# Nanobody replacements against a beta-galactosidase domain protein

The target is a beta-galactosidase C-terminal domain-containing protein from Bacilli.

Target sequence: MIQIRQQEQAFSPYAEQEIVDFGEKVFALKRVNKQTNDTVYFAVNVDINAVTVNLDIHGTNLLTNKKVENTVTLAPYEFIWAKI

Starting nanobody, numbered sequentially like the target: QVQLVESGGGLVRPGGSLRLSCAASGSTFNIVLTGWYRQAPGKQRELVARIADLGETRYADSVKGRFTISRDNAKNAVYLQMNSLKPEDTAVYYCNALKEGILPPFYWGQGTQVTVSS

Folding the sequences together gives this model.
């Protein structure tokens, strides 16, 4: 089993996390490893309708390895992990 | 992975109160968000309330001031205190948990019926 948490320094015990406000339909966390500056955003649509999120970041989707720029559209209960 | 079991549903008159419980068992490490959704007959499921592991809470506008979500970490449980119940609160209520960093990240309970009727 491949667990993204095991591979990513932003999930290490030294990483700090904070809630980021992308509105009431999205739950989001930012994790920063202050020793390496590795940063991961986790954002999930908690609503039954699709939502478009302005992340205002540029990075890489950890699940697909595709580029993430500015906005992402999330289907119901869909999430994104984006490394910057 | 994690199992969620809801309880506390039932029949109550308008203006009454109920307290729903959601017990989590299994691997509960890394749960970052727990919430309550509801689905009335013929309607889409909707988010009612959520509580983050970090403590942030949010509520649907229709329940603000009447419902309170809370957590008991010692019991691995999340509660929904529902006061001033109205017939439009009638629905099946589902507990939901979100784990970060593990696939699949979402877990659902089987639901508990709440009926508000004269």
């Amino acid at each position: 089993m491949i667990q993204i948490r095991q591979q990513e320094q932003a999930f290490s015990p030294y990483a700090e996390q904070e809630i980021v406000d992308f509105g009431e339909k999205v739950f989001a966390l930012k994790r920063v490893n202050k020793q390496t500056n590795d940063t991961v955003y986790f954002a999930v649509n908690v609503d039954i309708n699709a939502v478009t999120v302005n992340l205002d970041i540029h990075g890489t989707n950890l699940l697909t390895n595709k580029k993430v720029e500015n906005t992402v559209t999330l289907a119901p209960y869909e999430f994104i992990w984006a490394k910057i | 992975q994690v199992q969620l079991v809801e309880s506390g549903g039932g029949l109550v008159r308008p203006g009454g109160s109920l307290r729903l419980s959601c017990a989590a068992s299994g691997s509960t490490f890394n749960i970052v968000l727990t919430g309550w959704y509801r689905q009335a007959p013929g309607k889409q499921r909707e988010l009612v309330a959520r509580i983050a592991d970090l403590g942030e809470t949010r509520y649907a506008d229709s329940v603000k001031g009447r419902f309170t979500i809370s957590r008991d970490n010692a019991k691995n449980a999340v509660y929904l205190q529902m006061n001033s119940l109205k017939p439009e609160d009638t629905a099946v209520y589902y507990c939901n948990a979100l784990k970060e960093g593990i696939l699949p990240p979402f877990y659902w309970g089987q639901g508990t019926q709440v009926t508000v009727s004269s």

Every structure and binding outcome here comes from computation, not experiment.

## Leu33Tyr, Glu56Phe, Gly101Asp, Ile102Thr

Q: Binder Leu33 (CDR1) rests on target Phe27 and Glu56 (CDR2) on target Ile19, while Gly101 and Ile102 (CDR3) graze target Trp81. How does replacing them compare with the start?

A: The mutant ranks lower. Its pose is uncertain, so contacts cannot explain why.

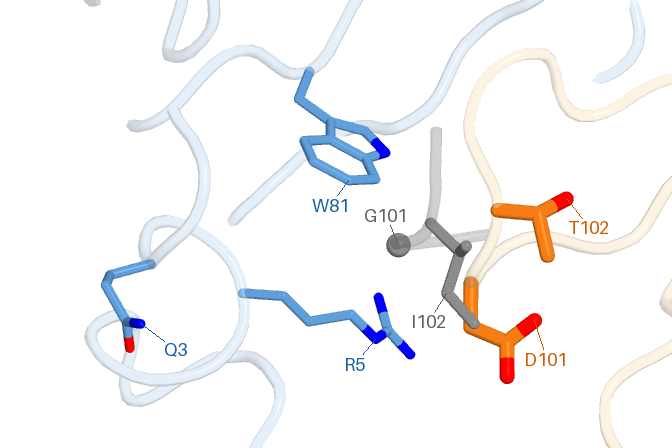
Gly101Asp and Ile102Thr near target Gln3, Arg5 and Trp81, with old side chains gray, new ones orange and target residues blue. The close-ups each come from a single predicted structure, whose polar contacts are dashed; the text counts only contacts that most of the models share.

## Arg50Tyr, Glu100Leu, Gly101Gln, Phe106Leu

Q: Binder Arg50 (CDR2) hydrogen-bonds to target Val26's backbone. In CDR3, Glu100 forms salt bridges with target Arg5 and Arg31, and Phe106 meets target Val44 and Tyr77. What if they change along with Gly101?

A: Predicted binding is reduced. Leu100 and Gln101 find nonpolar contacts, but Tyr50 lacks the hydrogen bond and Leu106 has no stable partner, losses that may outweigh the gains.

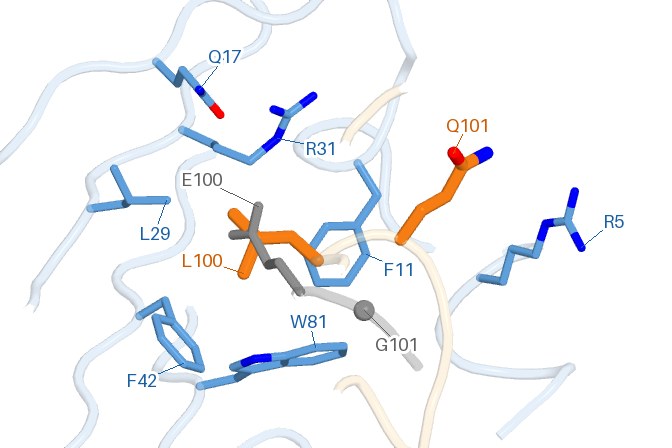
Glu100Leu and Gly101Gln near target Phe11, Leu29, Phe42 and Trp81.

## Arg50Met, Glu56Gln, Leu98Ile, Glu100Leu

Q: Binder Leu98 (CDR3) lies against target Phe27, Phe42 and Val44. What if it becomes isoleucine while Arg50, Glu56 and Glu100 lose their charges?

A: This is predicted to diminish binding. The pose shifts, Ile98 only skims the target, and binder Arg58 loses its salt bridge to target Asp21. Isoleucine, branching nearer the backbone, may fit less well.

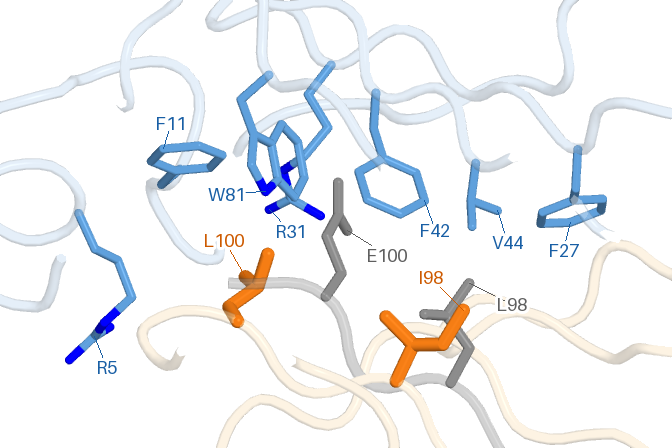
Glu100Leu and Leu98Ile near target Phe42, Val44 and Trp81.

## Leu33Pro, Ala52Lys, Leu54Ile, Phe106Leu

Q: Binder Leu33 and Ala52 (CDR2) share target Phe27, Leu54 (CDR2) spans target Gln17 to Ile19, and Phe106 touches target Tyr77. How do their replacements fare?

A: They rank far lower, with no reliable pose. Proline may distort the binder's backbone, and lysine could crowd the space alanine occupies.

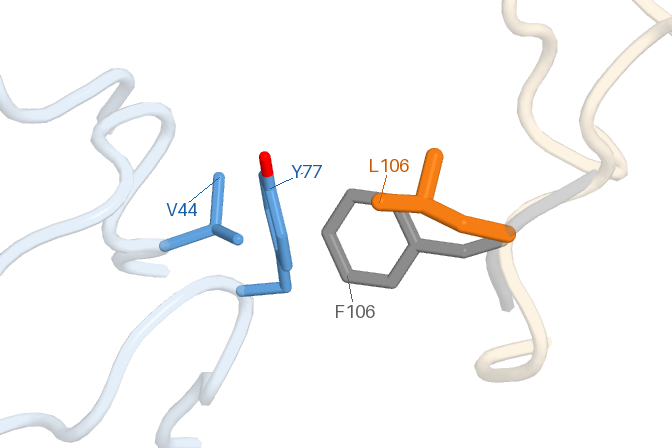
Phe106Leu overlaid on the earlier pose, near target Val44 and Tyr77.

## Asn30Ala, Leu33Arg, Ile102Asp, Phe106Ile

Q: Binder Asn30 (CDR1) brushes target Arg5, and Ile102 target Trp81, while Leu33 and Phe106 press against aromatic rings. What does changing them do?

A: It is computed to be strongly unfavorable. No clear pose emerges, though placing charges beside nonpolar surfaces is a plausible cost.

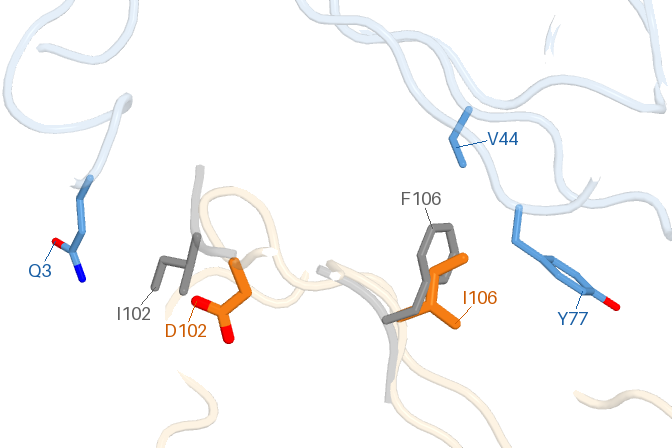
Phe106Ile and Ile102Asp overlaid on the earlier pose, near target Gln3, Val44 and Tyr77.

## Leu33Met, Leu98Pro, Ile102Leu, Leu103Glu

Q: Binder Leu33 and Leu98 contact target Phe27, and Leu103 (CDR3) covers target Phe79 and Trp81. What happens when they and the loosely engaged Ile102 change?

A: The mutant is expected to reduce affinity greatly and cannot be placed reliably. Proline may disrupt the base of CDR3, although its effect is not isolated.

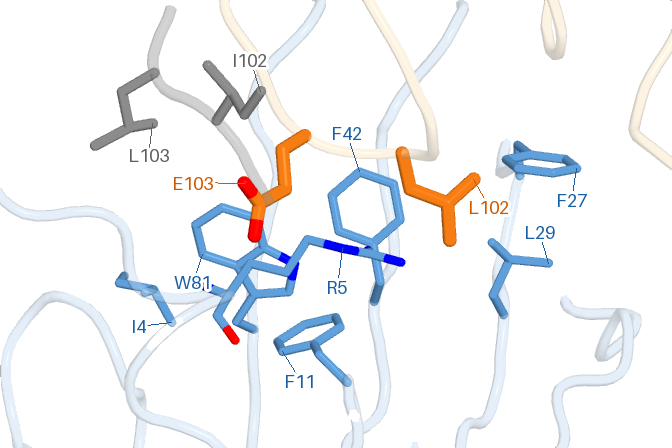
Leu103Glu and Ile102Leu overlaid on the earlier pose, near target Phe11, Phe42 and Trp81.

## Arg50Lys, Leu54Ile, Leu103Arg, Pro105Arg

Q: Binder Arg50 bonds to the target backbone, Leu54 touches target Ile19, and Leu103 and Pro105 (CDR3) share target Phe79. How does this more positive mutant compare?

A: It ranks lower. Ile54 keeps target Ile19, but Lys50 loses the hydrogen bond and neither new arginine finds a lasting contact. Lysine may lack the reach and bonding geometry of Arg50.

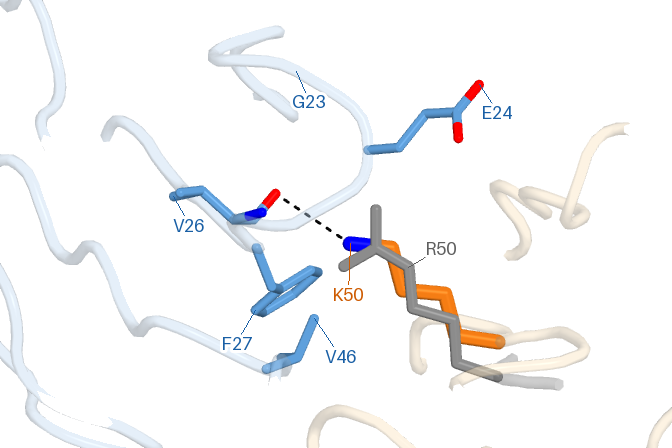
Arg50Lys near target Gly23, Glu24, Val26 and Phe27.

## Leu33Ile, Leu103Met, Phe106Arg

Q: Binder Leu33, Leu103 and Phe106 meet target Phe27, Phe79 and Tyr77, respectively. What if the leucine sites stay nonpolar and Phe106 becomes charged?

A: Predicted binding is sharply reduced, and the pose is unresolved. Every mutant replacing Phe106 ranks lower, suggesting that its ring matters, though it never changes alone.

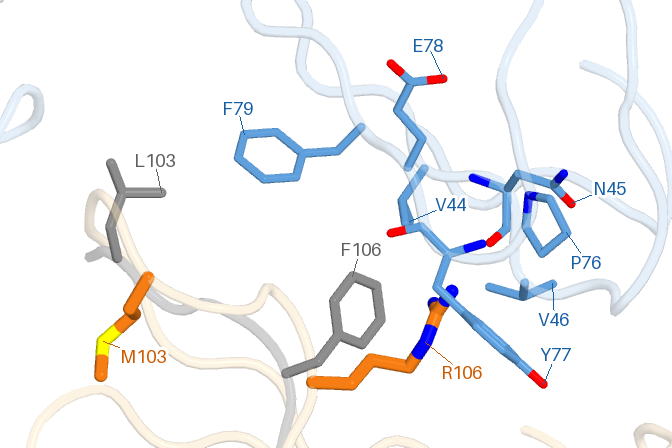
Phe106Arg and Leu103Met overlaid on the earlier pose, near target Val44, Tyr77 and Phe79.

## Val32Ala, Leu54Phe, Glu100Leu, Leu103Arg

Q: Binder Val32 (CDR1) touches target Phe27 and Leu29. What follows from shrinking it, enlarging Leu54, removing Glu100's salt bridges and putting a charge at Leu103?

A: Predicted binding is essentially unchanged, so the start remains the best design so far. Leu100 reaches target Leu29, Phe42 and Trp81, and Arg103 target Leu63 and Phe79. Reduced contact from Ala32 and Phe54 may offset these gains.

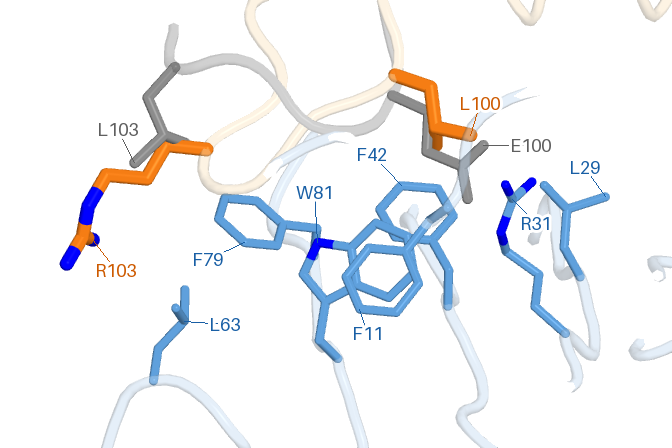
Glu100Leu and Leu103Arg near target Leu29, Phe42, Leu63, Phe79 and Trp81.

## Leu33Val, Leu54Met, Glu100Leu, Ile102Met

Q: Binder Leu33, Leu54, Glu100 and Ile102 lie by target Phe27, Ile19, Arg31 and Trp81, respectively. How does an entirely nonpolar set of replacements fare?

A: It is computed to be unfavorable. Without a trustworthy pose, the cause stays open.

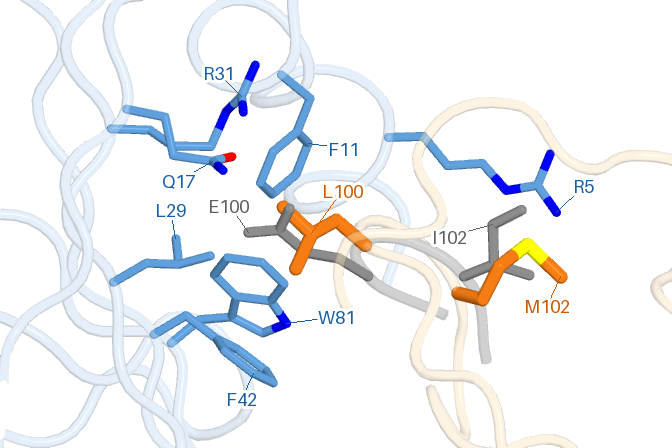
Glu100Leu and Ile102Met near target Arg5, Phe11, Phe42 and Trp81.

## Leu33Met, Glu100Leu, Leu103Arg

Q: Binder Leu33 touches target Phe27, Glu100 pairs with target Arg5 and Arg31, and Leu103 covers target Phe79 and Trp81. What does this combination do?

A: It is predicted to boost binding and becomes the best design so far, carrying all three replacements forward. Met33 spans target Phe27 and Val46. Leu100 nestles among target Leu29, Arg31, Phe42 and Trp81, while Arg103 lies on target Leu63 and Phe79.

Leucine may suit this largely nonpolar patch because burying glutamate costs it favorable contacts with water. Other Leu100 mutants bring no gain, however, so the benefit appears to depend on the combination.

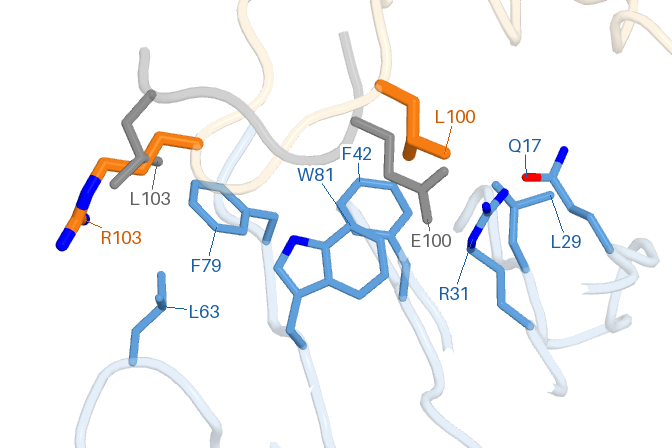
Glu100Leu and Leu103Arg near target Leu29, Arg31, Phe42, Leu63, Phe79 and Trp81.

## Val32Ile, Glu56Arg, Ile102Phe

Q: Binder Val32 touches target Phe27, and Glu56 target Ile19. Ile102 now meets target Phe11 and bonds through its backbone to target Trp81. What do larger side chains do?

A: They are expected to reduce affinity markedly. The pose is uncertain, but phenylalanine might crowd the newly engaged loop.

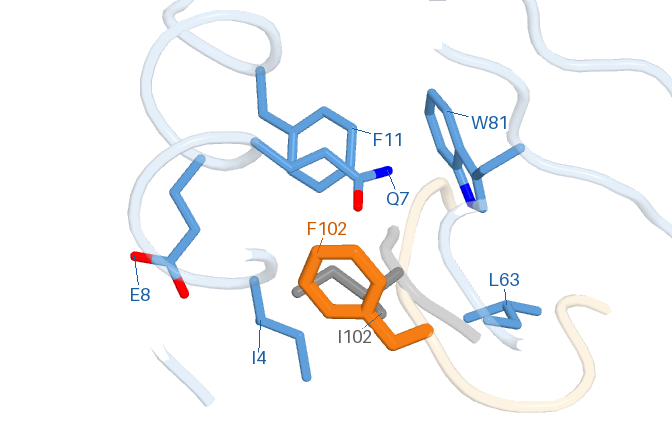
Ile102Phe near target Ile4, Phe11 and Trp81.

## Leu98Ile, Leu100Ser, Ile102Asp, Arg103Phe

Q: Binder Leu98 and Leu100 share target Phe42, Ile102 meets target Phe11, and Arg103 target Phe79. How does this reworked CDR3 compare?

A: It ranks far lower and has no dependable pose. Small, polar serine and aspartate probably cover the aromatic surface poorly.

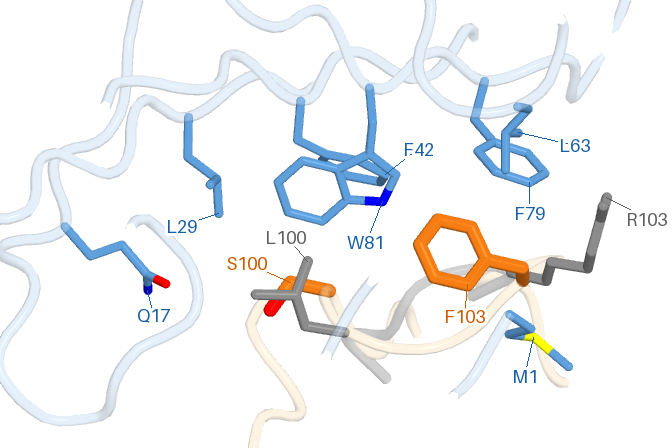
Leu100Ser and Arg103Phe near target Leu29, Phe42, Phe79 and Trp81.

## Val32Ile, Asp53Ser, Leu54Asn, Pro105Arg

Q: Binder Val32 rests on target Phe27. Asp53 and Leu54 in CDR2 only graze target Gln17, and Pro105 now lacks a steady partner. What comes of replacing them?

A: Predicted binding is improved, and all four pass into the best design so far. Ile32 keeps target Phe27, Asn54 settles on target Ile19, Ser53 makes little contact and Arg105 none that lasts.

Elsewhere, binder Ile102 gains target Arg5 and Arg103 gains target Met1, while some other contacts lapse. A subtle reseating may be responsible, but the contacts single out no replacement.

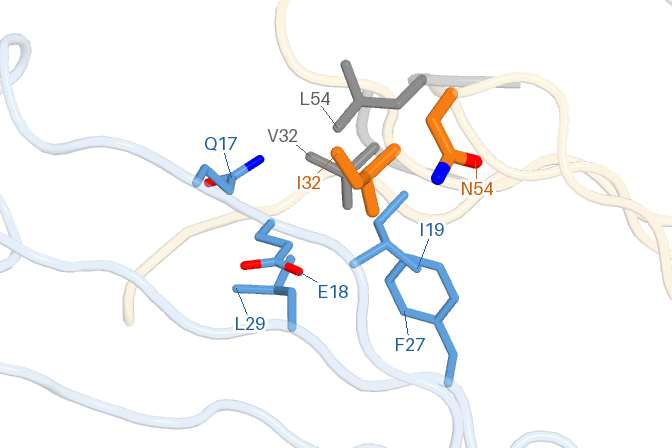
Val32Ile and Leu54Asn near target Gln17, Ile19 and Phe27.

## Asn54Trp, Glu56Ser, Leu100Gln, Ile102Asp

Q: Binder Asn54 and, faintly, Glu56 touch target Ile19. Leu100 covers target Leu29, Phe42 and Trp81, and Ile102 target Met1, Arg5 and Phe11. What if CDR2 gains a ring and CDR3 turns more polar?

A: This is predicted to diminish binding greatly. Trp54 reaches target Ile19, Phe27 and Leu29, but Gln100 and Asp102 hardly engage, and the loop's backbone bonds to target Trp81 disappear. The added CDR2 packing apparently cannot compensate.

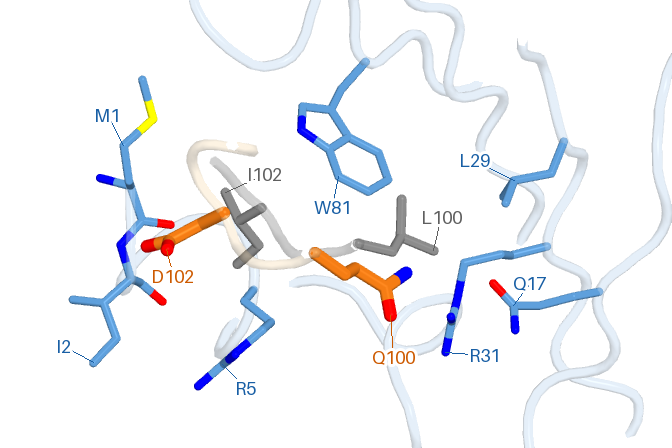
Ile102Asp and Leu100Gln near target Arg5, Leu29, Arg31 and Trp81.

## Ile32Thr, Arg50Lys, Arg58Ser, Pro104Asp

Q: Binder Ile32 touches target Phe27, and Arg50 now bonds to the backbone of target Gly23 and Glu24. Arg58 (CDR2) pairs with target Asp21, and Pro104 (CDR3) sits on target Phe42 and Phe79. How do their replacements fare?

A: They are computed to be highly unfavorable, leaving no credible pose. Losing the arginines' polar contacts and putting an acid against aromatic rings could both contribute.

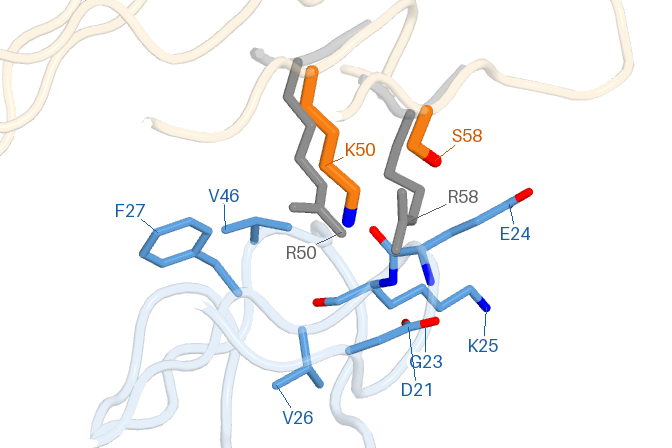
Arg50Lys and Arg58Ser overlaid on the earlier pose, near target Asp21, Gly23 and Glu24.

## What this target wants from a binder

The best design overall is: QVQLVESGGGLVRPGGSLRLSCAASGSTFNIIMTGWYRQAPGKQRELVARIASNGETRYADSVKGRFTISRDNAKNAVYLQMNSLKPEDTAVYYCNALKLGIRPRFYWGQGTQVTVSS

It carries Val32Ile, Leu33Met, Asp53Ser, Leu54Asn, Glu100Leu, Leu103Arg and Pro105Arg. It ranks far higher than the start, with moderate confidence in its predicted interface.

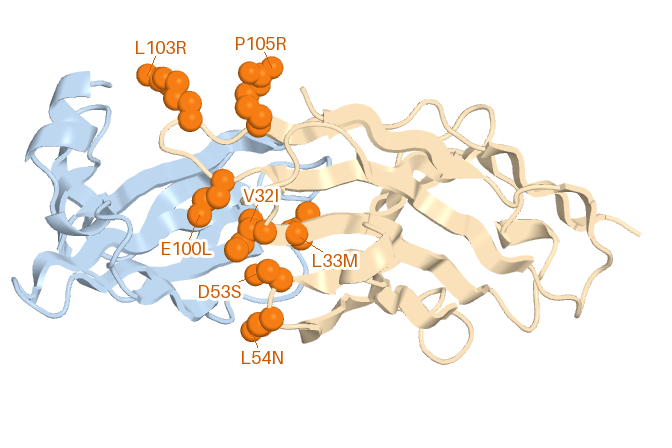
The final complex, target pale blue and binder pale orange, with side chains that differ from the start as orange spheres.

The predictions favor nonpolar side chains over the target's aromatic surface. Binder Ile32, Met33 and Leu98 gather on target Phe27. Leu100, Ile102 and Pro104 together cover target Phe11, Leu29, Phe42, Phe79 and Trp81, while Phe106 and framework Tyr37 and Trp108 bring rings to target Tyr77.

They also favor keeping polar anchors: binder Arg50 against the target backbone, Arg58 against target Asp21, and the CDR3 backbone against target Trp81.

Because replacements always come in groups, lessons about single positions remain inferences. Within that limit, the predictions favor avoiding proline at binder positions 33 and 98, serine or glutamine at 100, aspartate at 102, and any loss of Arg50 or Phe106.